Designing a minibinder against a Caulobacter response regulator

The chemical problem at this site is how to cover a greasy patch while accommodating the charges around it. Two target helices supply hydrophobic side chains, including I61, M65, L94 and L98, alongside the charged R58, E62 and D93, and a neighbouring loop adds R85, L86 and H87. A binder has to bury the former and give the polar groups either a partner or access to water.

Target sequence: MARILIVDDDELLRQVYASALDGAGHYTEEAEHGGRAIEKLERVAFDLVLIDLLMPVREGIETIMEVKRRWPSVKVIAVSAGAGRLHPGTLLDLASGLGADETLMKPASRDVLLTSVARQLRE

Starting minibinder, 63 residues: NTEEEEKKEEFEEFLEIYNIILDILKKQGFDPKERKDFKKMILKVFKKHIDEEYFEELKKEIQ

Modelled complex:
Amino acid sequence: MARILIVDDDELLRQVYASALDGAGHYTEEAEHGGRAIEKLERVAFDLVLIDLLMPVREGIETIMEVKRRWPSVKVIAVSAGAGRLHPGTLLDLASGLGADETLMKPASRDVLLTSVARQLRE
Amino acid sequence: NTEEEEKKEEFEEFLEIYNIILDILKKQGFDPKERKDFKKMILKVFKKHIDEEYFEELKKEIQ
Repeated sequence: MARILIVDDDELLRQVYASALDGAGHYTEEAEHGGRAIEKLERVAFDLVLIDLLMPVREGIETIMEVKRRWPSVKVIAVSAGAGRLHPGTLLDLASGLGADETLMKPASRDVLLTSVARQLRE
Repeated sequence: NTEEEEKKEEFEEFLEIYNIILDILKKQGFDPKERKDFKKMILKVFKKHIDEEYFEELKKEIQ
């Protein structure tokens, strides 16, 4: 189906997302932070990046902007639970304005995740 | 009080996020028109989420 990069510093959550996406027939790779994600994008073409905004928030934002700048055809789904006093909606609205193709509130269920990925891959 | 402390902390977090994005825009080489467009988008998002009193103060800080 597609090659998907999962970027999140939570190893257990990455495994949950990878299991769901692998079960749907996608090939997944993982990165624990934005720098590692960029290294992988430089080496292999990905169709979609699933990225947590809280890695910390500066790195999440920077990674989204760099991915969209350098690989504009790569779809970006941003996820967030929030940061400090900021509601997750604030961060997700910013991510959308900075180029994220879709946004999801954490935690995202398996069905929500798969539906969002399928939507972005059709576009 | 606790409400005032929470709103002040929220304001400072909005300002911190704005400054982070501005720094990233400069680092990535966006031209002045592009940076101005991003500032407008950020302010529009913040207006949805921040108390009007603090939003007007935020505008002064970044304009």

Whether a change strengthens or weakens binding is a computed prediction, as are all the structures, and none of it has been checked by measurement. Each step modifies the parent, meaning the best design so far. Residues discussed with numbers up to 50 belong to the binder, and those from 57 upward belong to the target.

Step 1 changes I to Q at position 20, in the binder's first helix, where isoleucine rests against the target's R58. The mutation is predicted to be harmful. Glutamine hardly reaches R58, which suggests that the arginine's hydrocarbon stem is better served by a nonpolar neighbour.

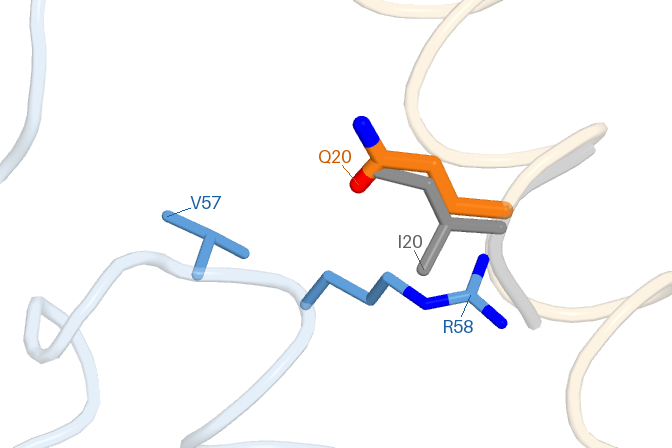
I to Q at position 20 beside V57 and R58, with the old side chain gray, the new one orange and target residues blue. These views use one predicted model apiece and draw its polar contacts as dashes; a bond that most other predictions lack is treated as absent in the text.

Step 2 combines I to L at position 17 with I to Q at position 20. In the parent, I17 touches V57 and L86, and I20 touches R58. The pair underperforms in silico. L17 trades V57 for L94, while Q20 again makes little contact. Since the glutamine is unfavorable alone, the leucine's effect is unclear.

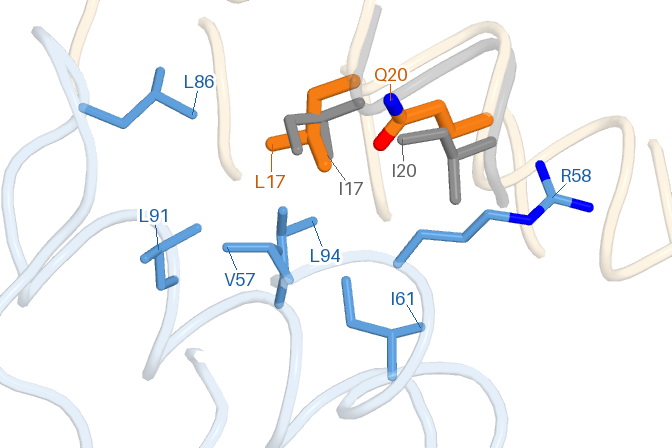
I to L at position 17 and I to Q at position 20, with V57, R58, I61, L86, L91 and L94.

Step 3 moves to the second helix with M to F at position 41, where methionine lies across G97 and L98. Predicted affinity is lower. The ring keeps G97 but contacts L94 instead of L98, so a flexible chain may follow this surface better than a rigid ring.

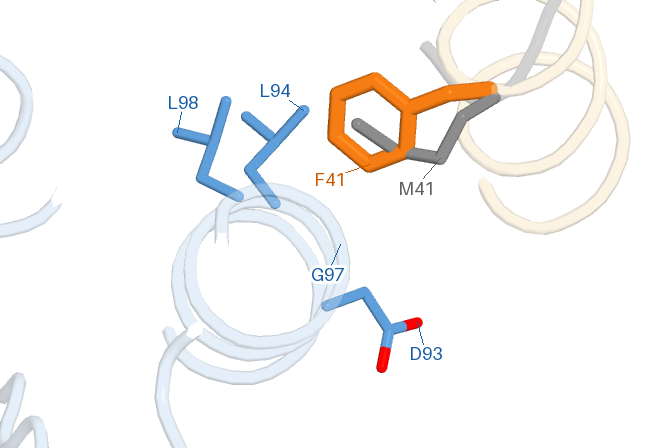
M to F at position 41, with D93, L94, G97 and L98.

Step 4 is F to Y at position 38, another second-helix residue that leans on L98. This is predicted to be harmless, with no clear gain, and the parent stays. Tyrosine keeps the L98 contact while some first-helix contacts reshuffle. The shared ring probably does the work.

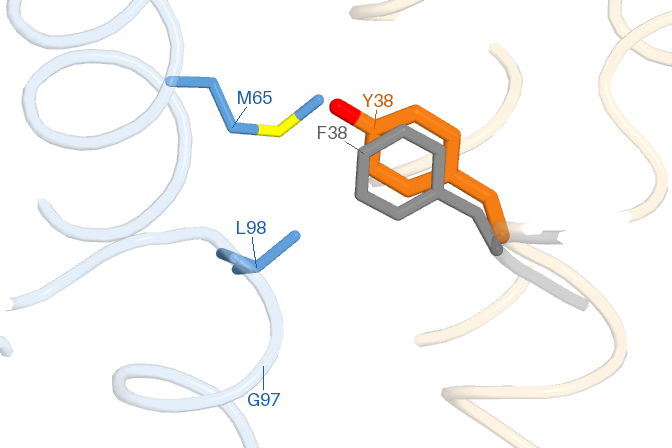
F to Y at position 38, with M65, G97 and L98.

Step 5 changes Q to L at position 28, a first-helix residue that only grazes E62, M65, E66 and R69. Predicted affinity is about the same, so the mutation is not kept. Leucine settles against M65 and E66, and the binder's K27 and F30 gain contacts too. Extra contact at this largely charged edge apparently buys little.

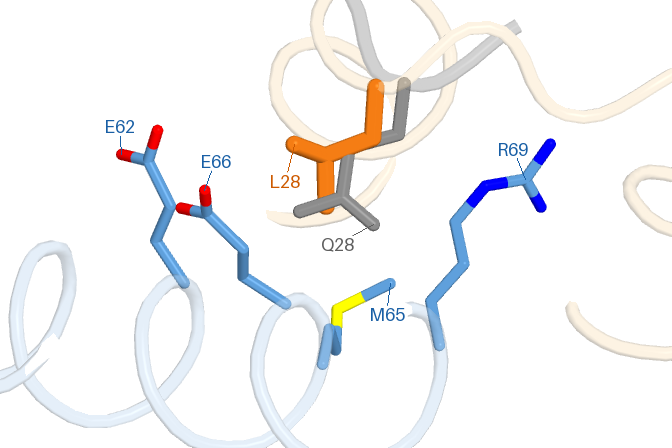
Q to L at position 28, with E62, M65, E66 and R69.

Step 6 is E to A at position 13, in the first helix. The glutamate lies along G84, R85 and L86 and hydrogen-bonds to the backbone of the latter two. The variant performs about like the parent in silico and is set aside. Alanine touches only L86, but I17 gains I61 and L94, which may offset the lost bonds.

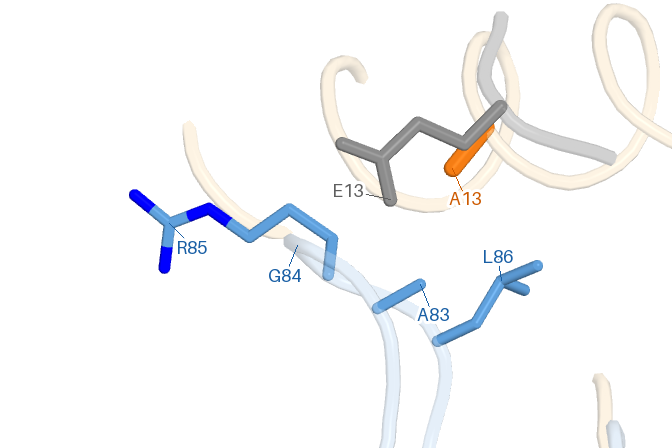
E to A at position 13, with A83, G84, R85 and L86.

Step 7 tries Q to G at position 28, where the glutamine is only loosely engaged. The change is predicted to be harmful. Glycine just brushes R69, and F30 gains M65 and R69, as it does with leucine here. The contacts explain little, but glycine's poor helix propensity is a plausible cause.

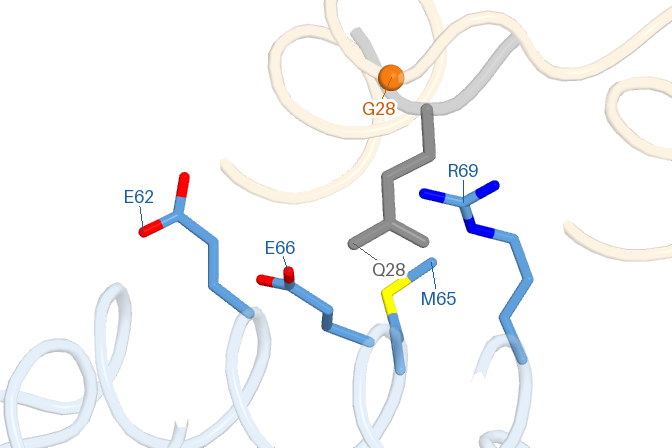
Q to G at position 28, with E62, M65, E66 and R69.

Step 8 changes F to Y at position 14, where the first helix presses a ring against L86 and T90. It outperforms the parent in silico and becomes the new parent. Tyrosine keeps both contacts and adds hydrogen bonds to T90 and the backbone of H87, although the binder's H49 loses its own bond to T90. The likely advantage is a hydroxyl that finds polar partners while the ring stays packed.

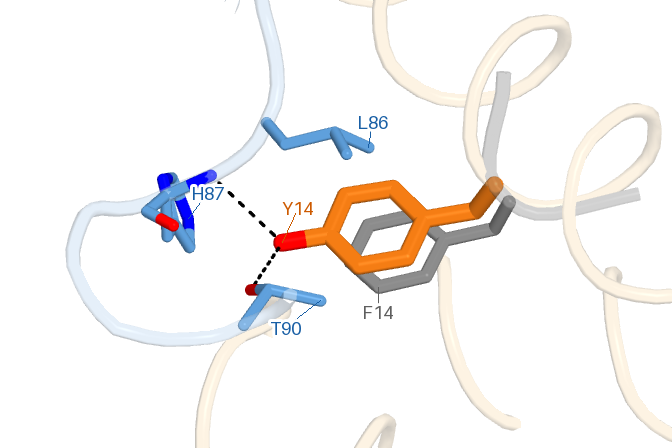
F to Y at position 14, with L86, H87 and T90.

Step 9 tests Y to R at position 14, replacing the ring that contacts L86 and T90 and bonds to H87 and T90. Predicted affinity is far lower. Arginine still touches L86 and bonds to T90, but loses the T90 packing and the H87 bond. A hydrogen bond alone seems insufficient, and a positive charge near R85 may also be unwelcome.

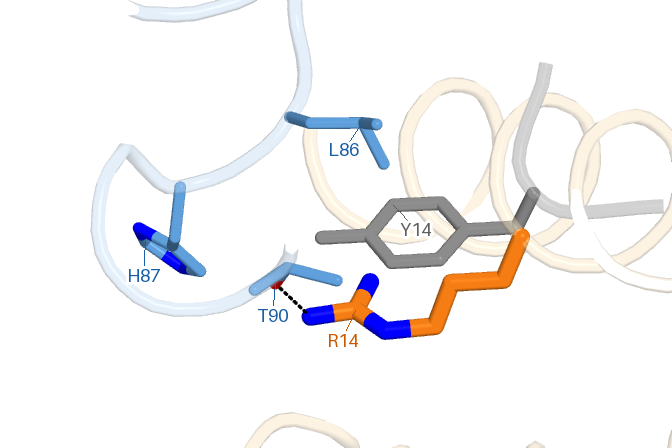
Y to R at position 14, with L86, H87 and T90.

Step 10 is H to Y at position 49, in the second helix. Histidine touches H87, G89 and T90 and hydrogen-bonds to D93. This mutation is predicted to be helpful and is carried forward. Tyrosine preserves all of those interactions and also packs against D93. Its larger ring probably covers this shallow surface more fully while still offering the carboxylate a donor.

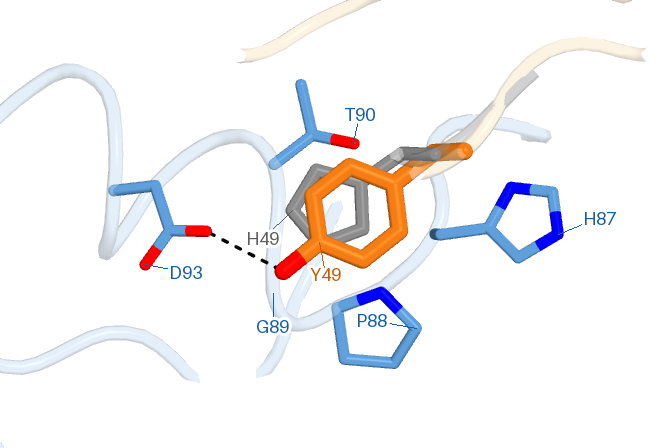
H to Y at position 49, with H87, P88, G89, T90 and D93.

Step 11 pairs I to L at position 24 with M to F at position 41. I24, in the first helix, sits on I61, E62 and M65, and M41 on G97 and L98. The combination underperforms in silico. L24 adds R58, while F41 again gives up L98 for L94. Step 3 makes the phenylalanine the likelier cause.

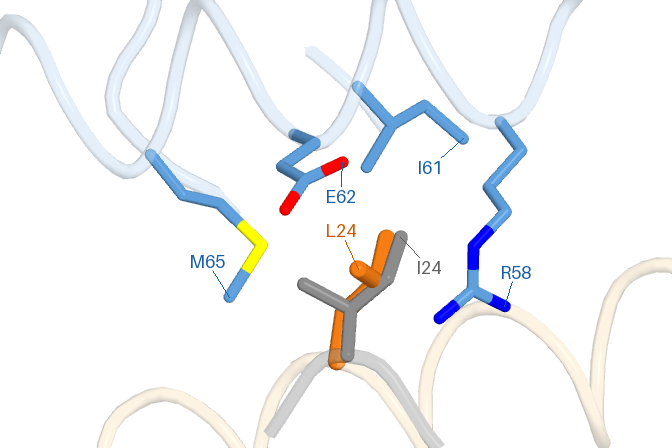
I to L at position 24, with R58, I61, E62 and M65.

Step 12 combines I to L at position 24 with I to M at position 50. I24 contacts I61, E62 and M65, whereas I50 lies in a loop with no lasting target contact. Predicted affinity is higher, and both mutations enter the parent. L24 reaches R58, K27 forms a salt bridge with E62, and Q28 meets M65, though Y14 loses its H87 bond. M50 still makes no steady contact. Leucine's shape may suit this helix face better, but neither mutation is tested alone, so the credit stays with the pair.

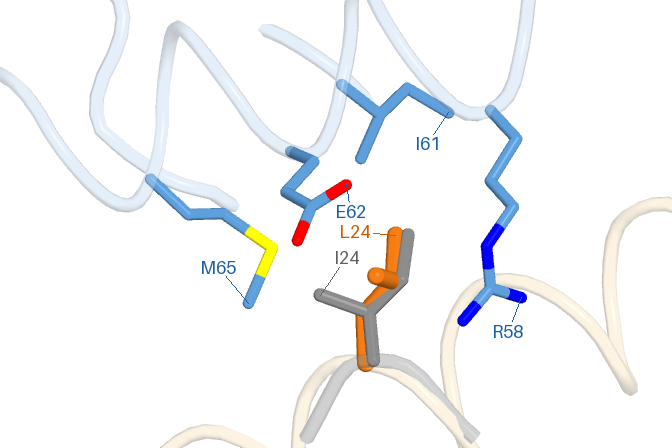
I to L at position 24, with R58, I61, E62 and M65.

Step 13 makes Y to Q at position 14 and F to S at position 46. Y14 covers L86 and T90 and bonds to T90, while F46, in the second helix, covers T90 and L94. Together they are predicted to be very harmful. Q14 retains only L86, S46 has no stable contact, and I17 loses V57, I61 and L91. Removing both rings probably hollows out the interface, though their shares cannot be separated.

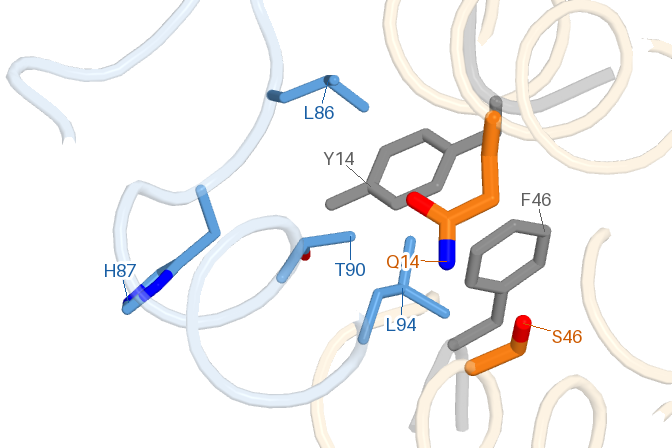
Y to Q at position 14 and F to S at position 46, with L86, H87, T90 and L94.

Step 14 applies M to F at position 41 to the current parent, whose methionine still spans G97 and L98. The variant underperforms in silico. The ring again swaps L98 for L94, and I17 loses I61 and L91. Seeing this in different backgrounds strengthens the inference that the ring fits poorly.

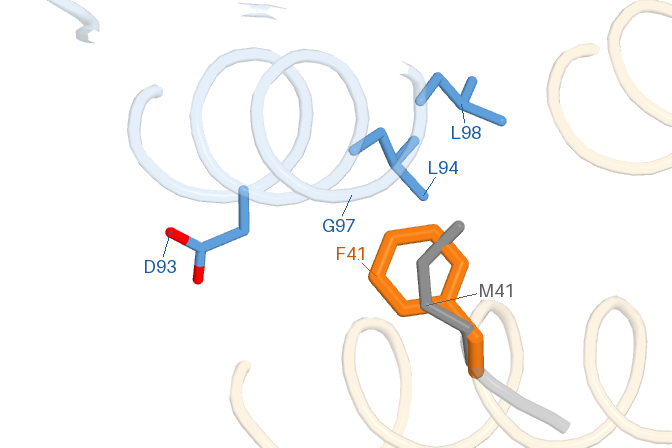
M to F at position 41, with D93, L94, G97 and L98.

Step 15 combines Y to I at position 14 with Y to F at position 49. Y14 packs against L86 and T90, Y49 spans H87, G89, T90 and D93, and they hydrogen-bond to T90 and D93 respectively. Predicted affinity drops sharply. I14 touches only L86, F49 keeps its packing without the bond, and I17 again loses V57, I61 and L91. The missing ring at 14 and the missing hydroxyls could all contribute.

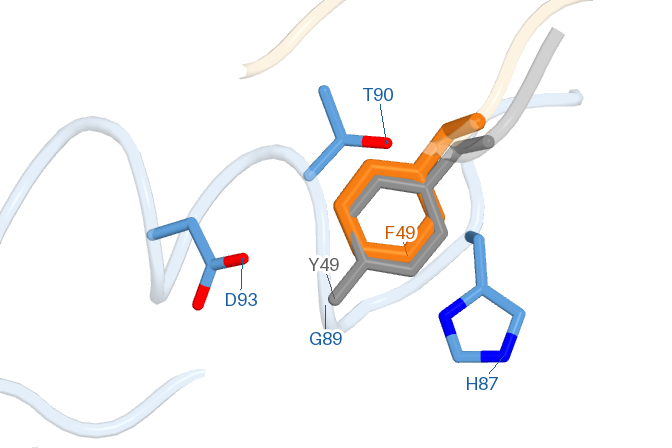
Y to F at position 49, with H87, G89, T90 and D93.

Step 16 makes E to Y at position 10 and L to I at position 24. E10, early in the first helix, lies against R85, and L24 against R58, I61, E62 and M65. The pair is predicted to be harmful. Y10 keeps R85, but I24 loses R58, and the K27 salt bridge and Q28 contact disappear. That fits a preference for leucine, although removing an acid beside R85 may also matter.

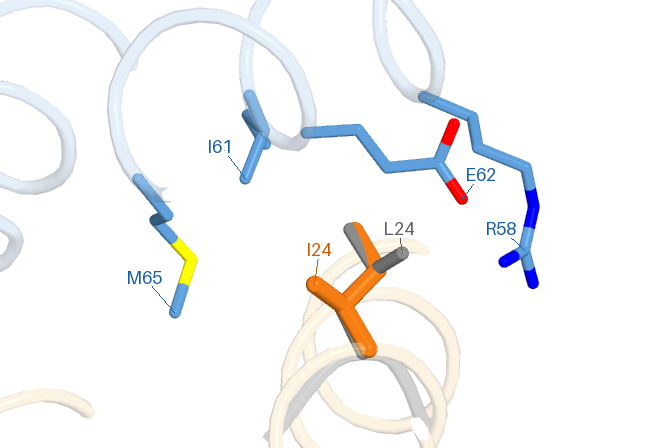
L to I at position 24, with R58, I61, E62 and M65.

Step 17 changes E to P at position 10, the glutamate resting on R85. Predicted affinity is lower. Proline touches R85 and L86, but E9 loses its salt bridge to R85 and Y14 its bond to T90. Proline may distort the helix, and like tyrosine here it removes a complementary charge.

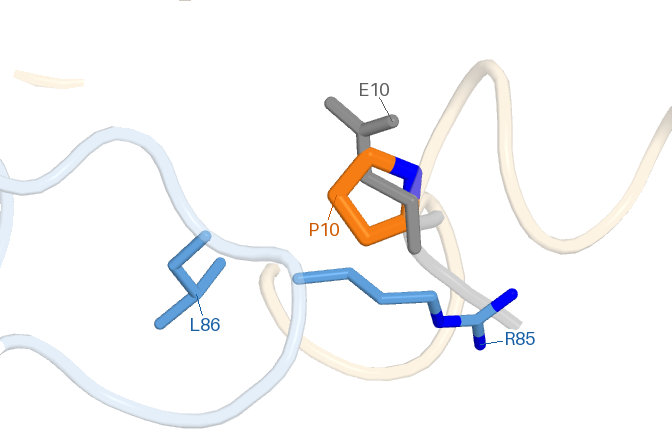
E to P at position 10, with R85 and L86.

Step 18 combines I to L at position 17 with I to Q at position 42. I17 nestles among V57, I61 and L91, and I42, in the second helix, contacts L94. The variant underperforms badly in silico. No reliable bound arrangement emerges, so there are no new contacts to interpret. Burying an amide beside L94 could be costly, but the leucine may share the blame.

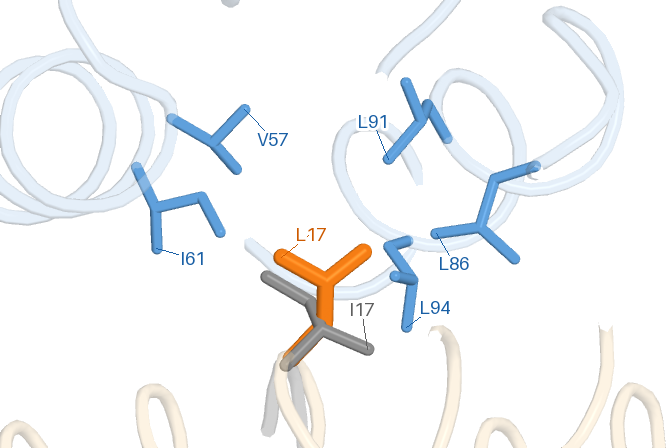
I to L at position 17, with V57, I61, L86, L91 and L94.

The best design overall comes from step 12. It carries F to Y at position 14, I to L at position 24, H to Y at position 49 and I to M at position 50. Its predicted affinity is far higher than the starting design's, and its interface is modelled with confidence.

Final sequence: NTEEEEKKEEFEEYLEIYNIILDLLKKQGFDPKERKDFKKMILKVFKKYMDEEYFEELKKEIQ

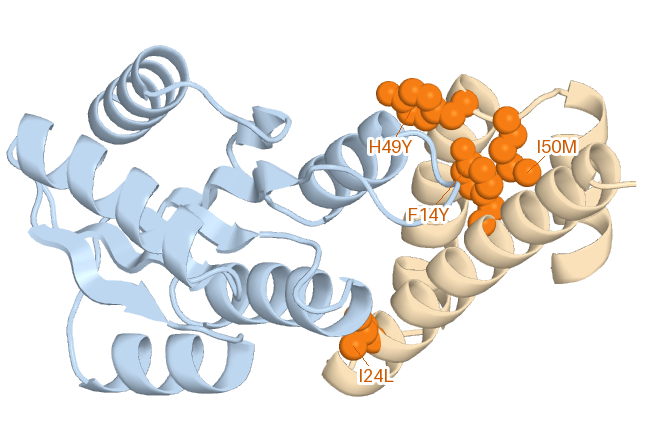
The final complex, with the target pale blue, the binder pale orange and side chains that differ from the start as orange spheres.

For this target, the predictions favor a hydrophobic centre built from both binder helices. I17, I21, L24 and L25 cover the surface around the target's V57, I61 and M65, while F38, M41, I42, V45 and F46 cover the region around L94 and L98. Several of these are supported by modelled contacts alone. Position 20 prefers isoleucine to glutamine against R58, position 41 prefers methionine to phenylalanine, and leucine at 24 is favored in company with M50.

The clearest preference is for tyrosine at positions 14 and 49, where a ring can pack while bonding to the target's T90 or D93. Around the rim, the model pairs the binder's E9 with R85, D23 with R58, K27 with E62 and K48 with D93. There is some latitude for alanine at 13, leucine at 28 and tyrosine at 38. The predictions argue against nonaromatic residues at 14, proline at 10, glycine at 28, and combinations that put polar side chains at 42 or 46.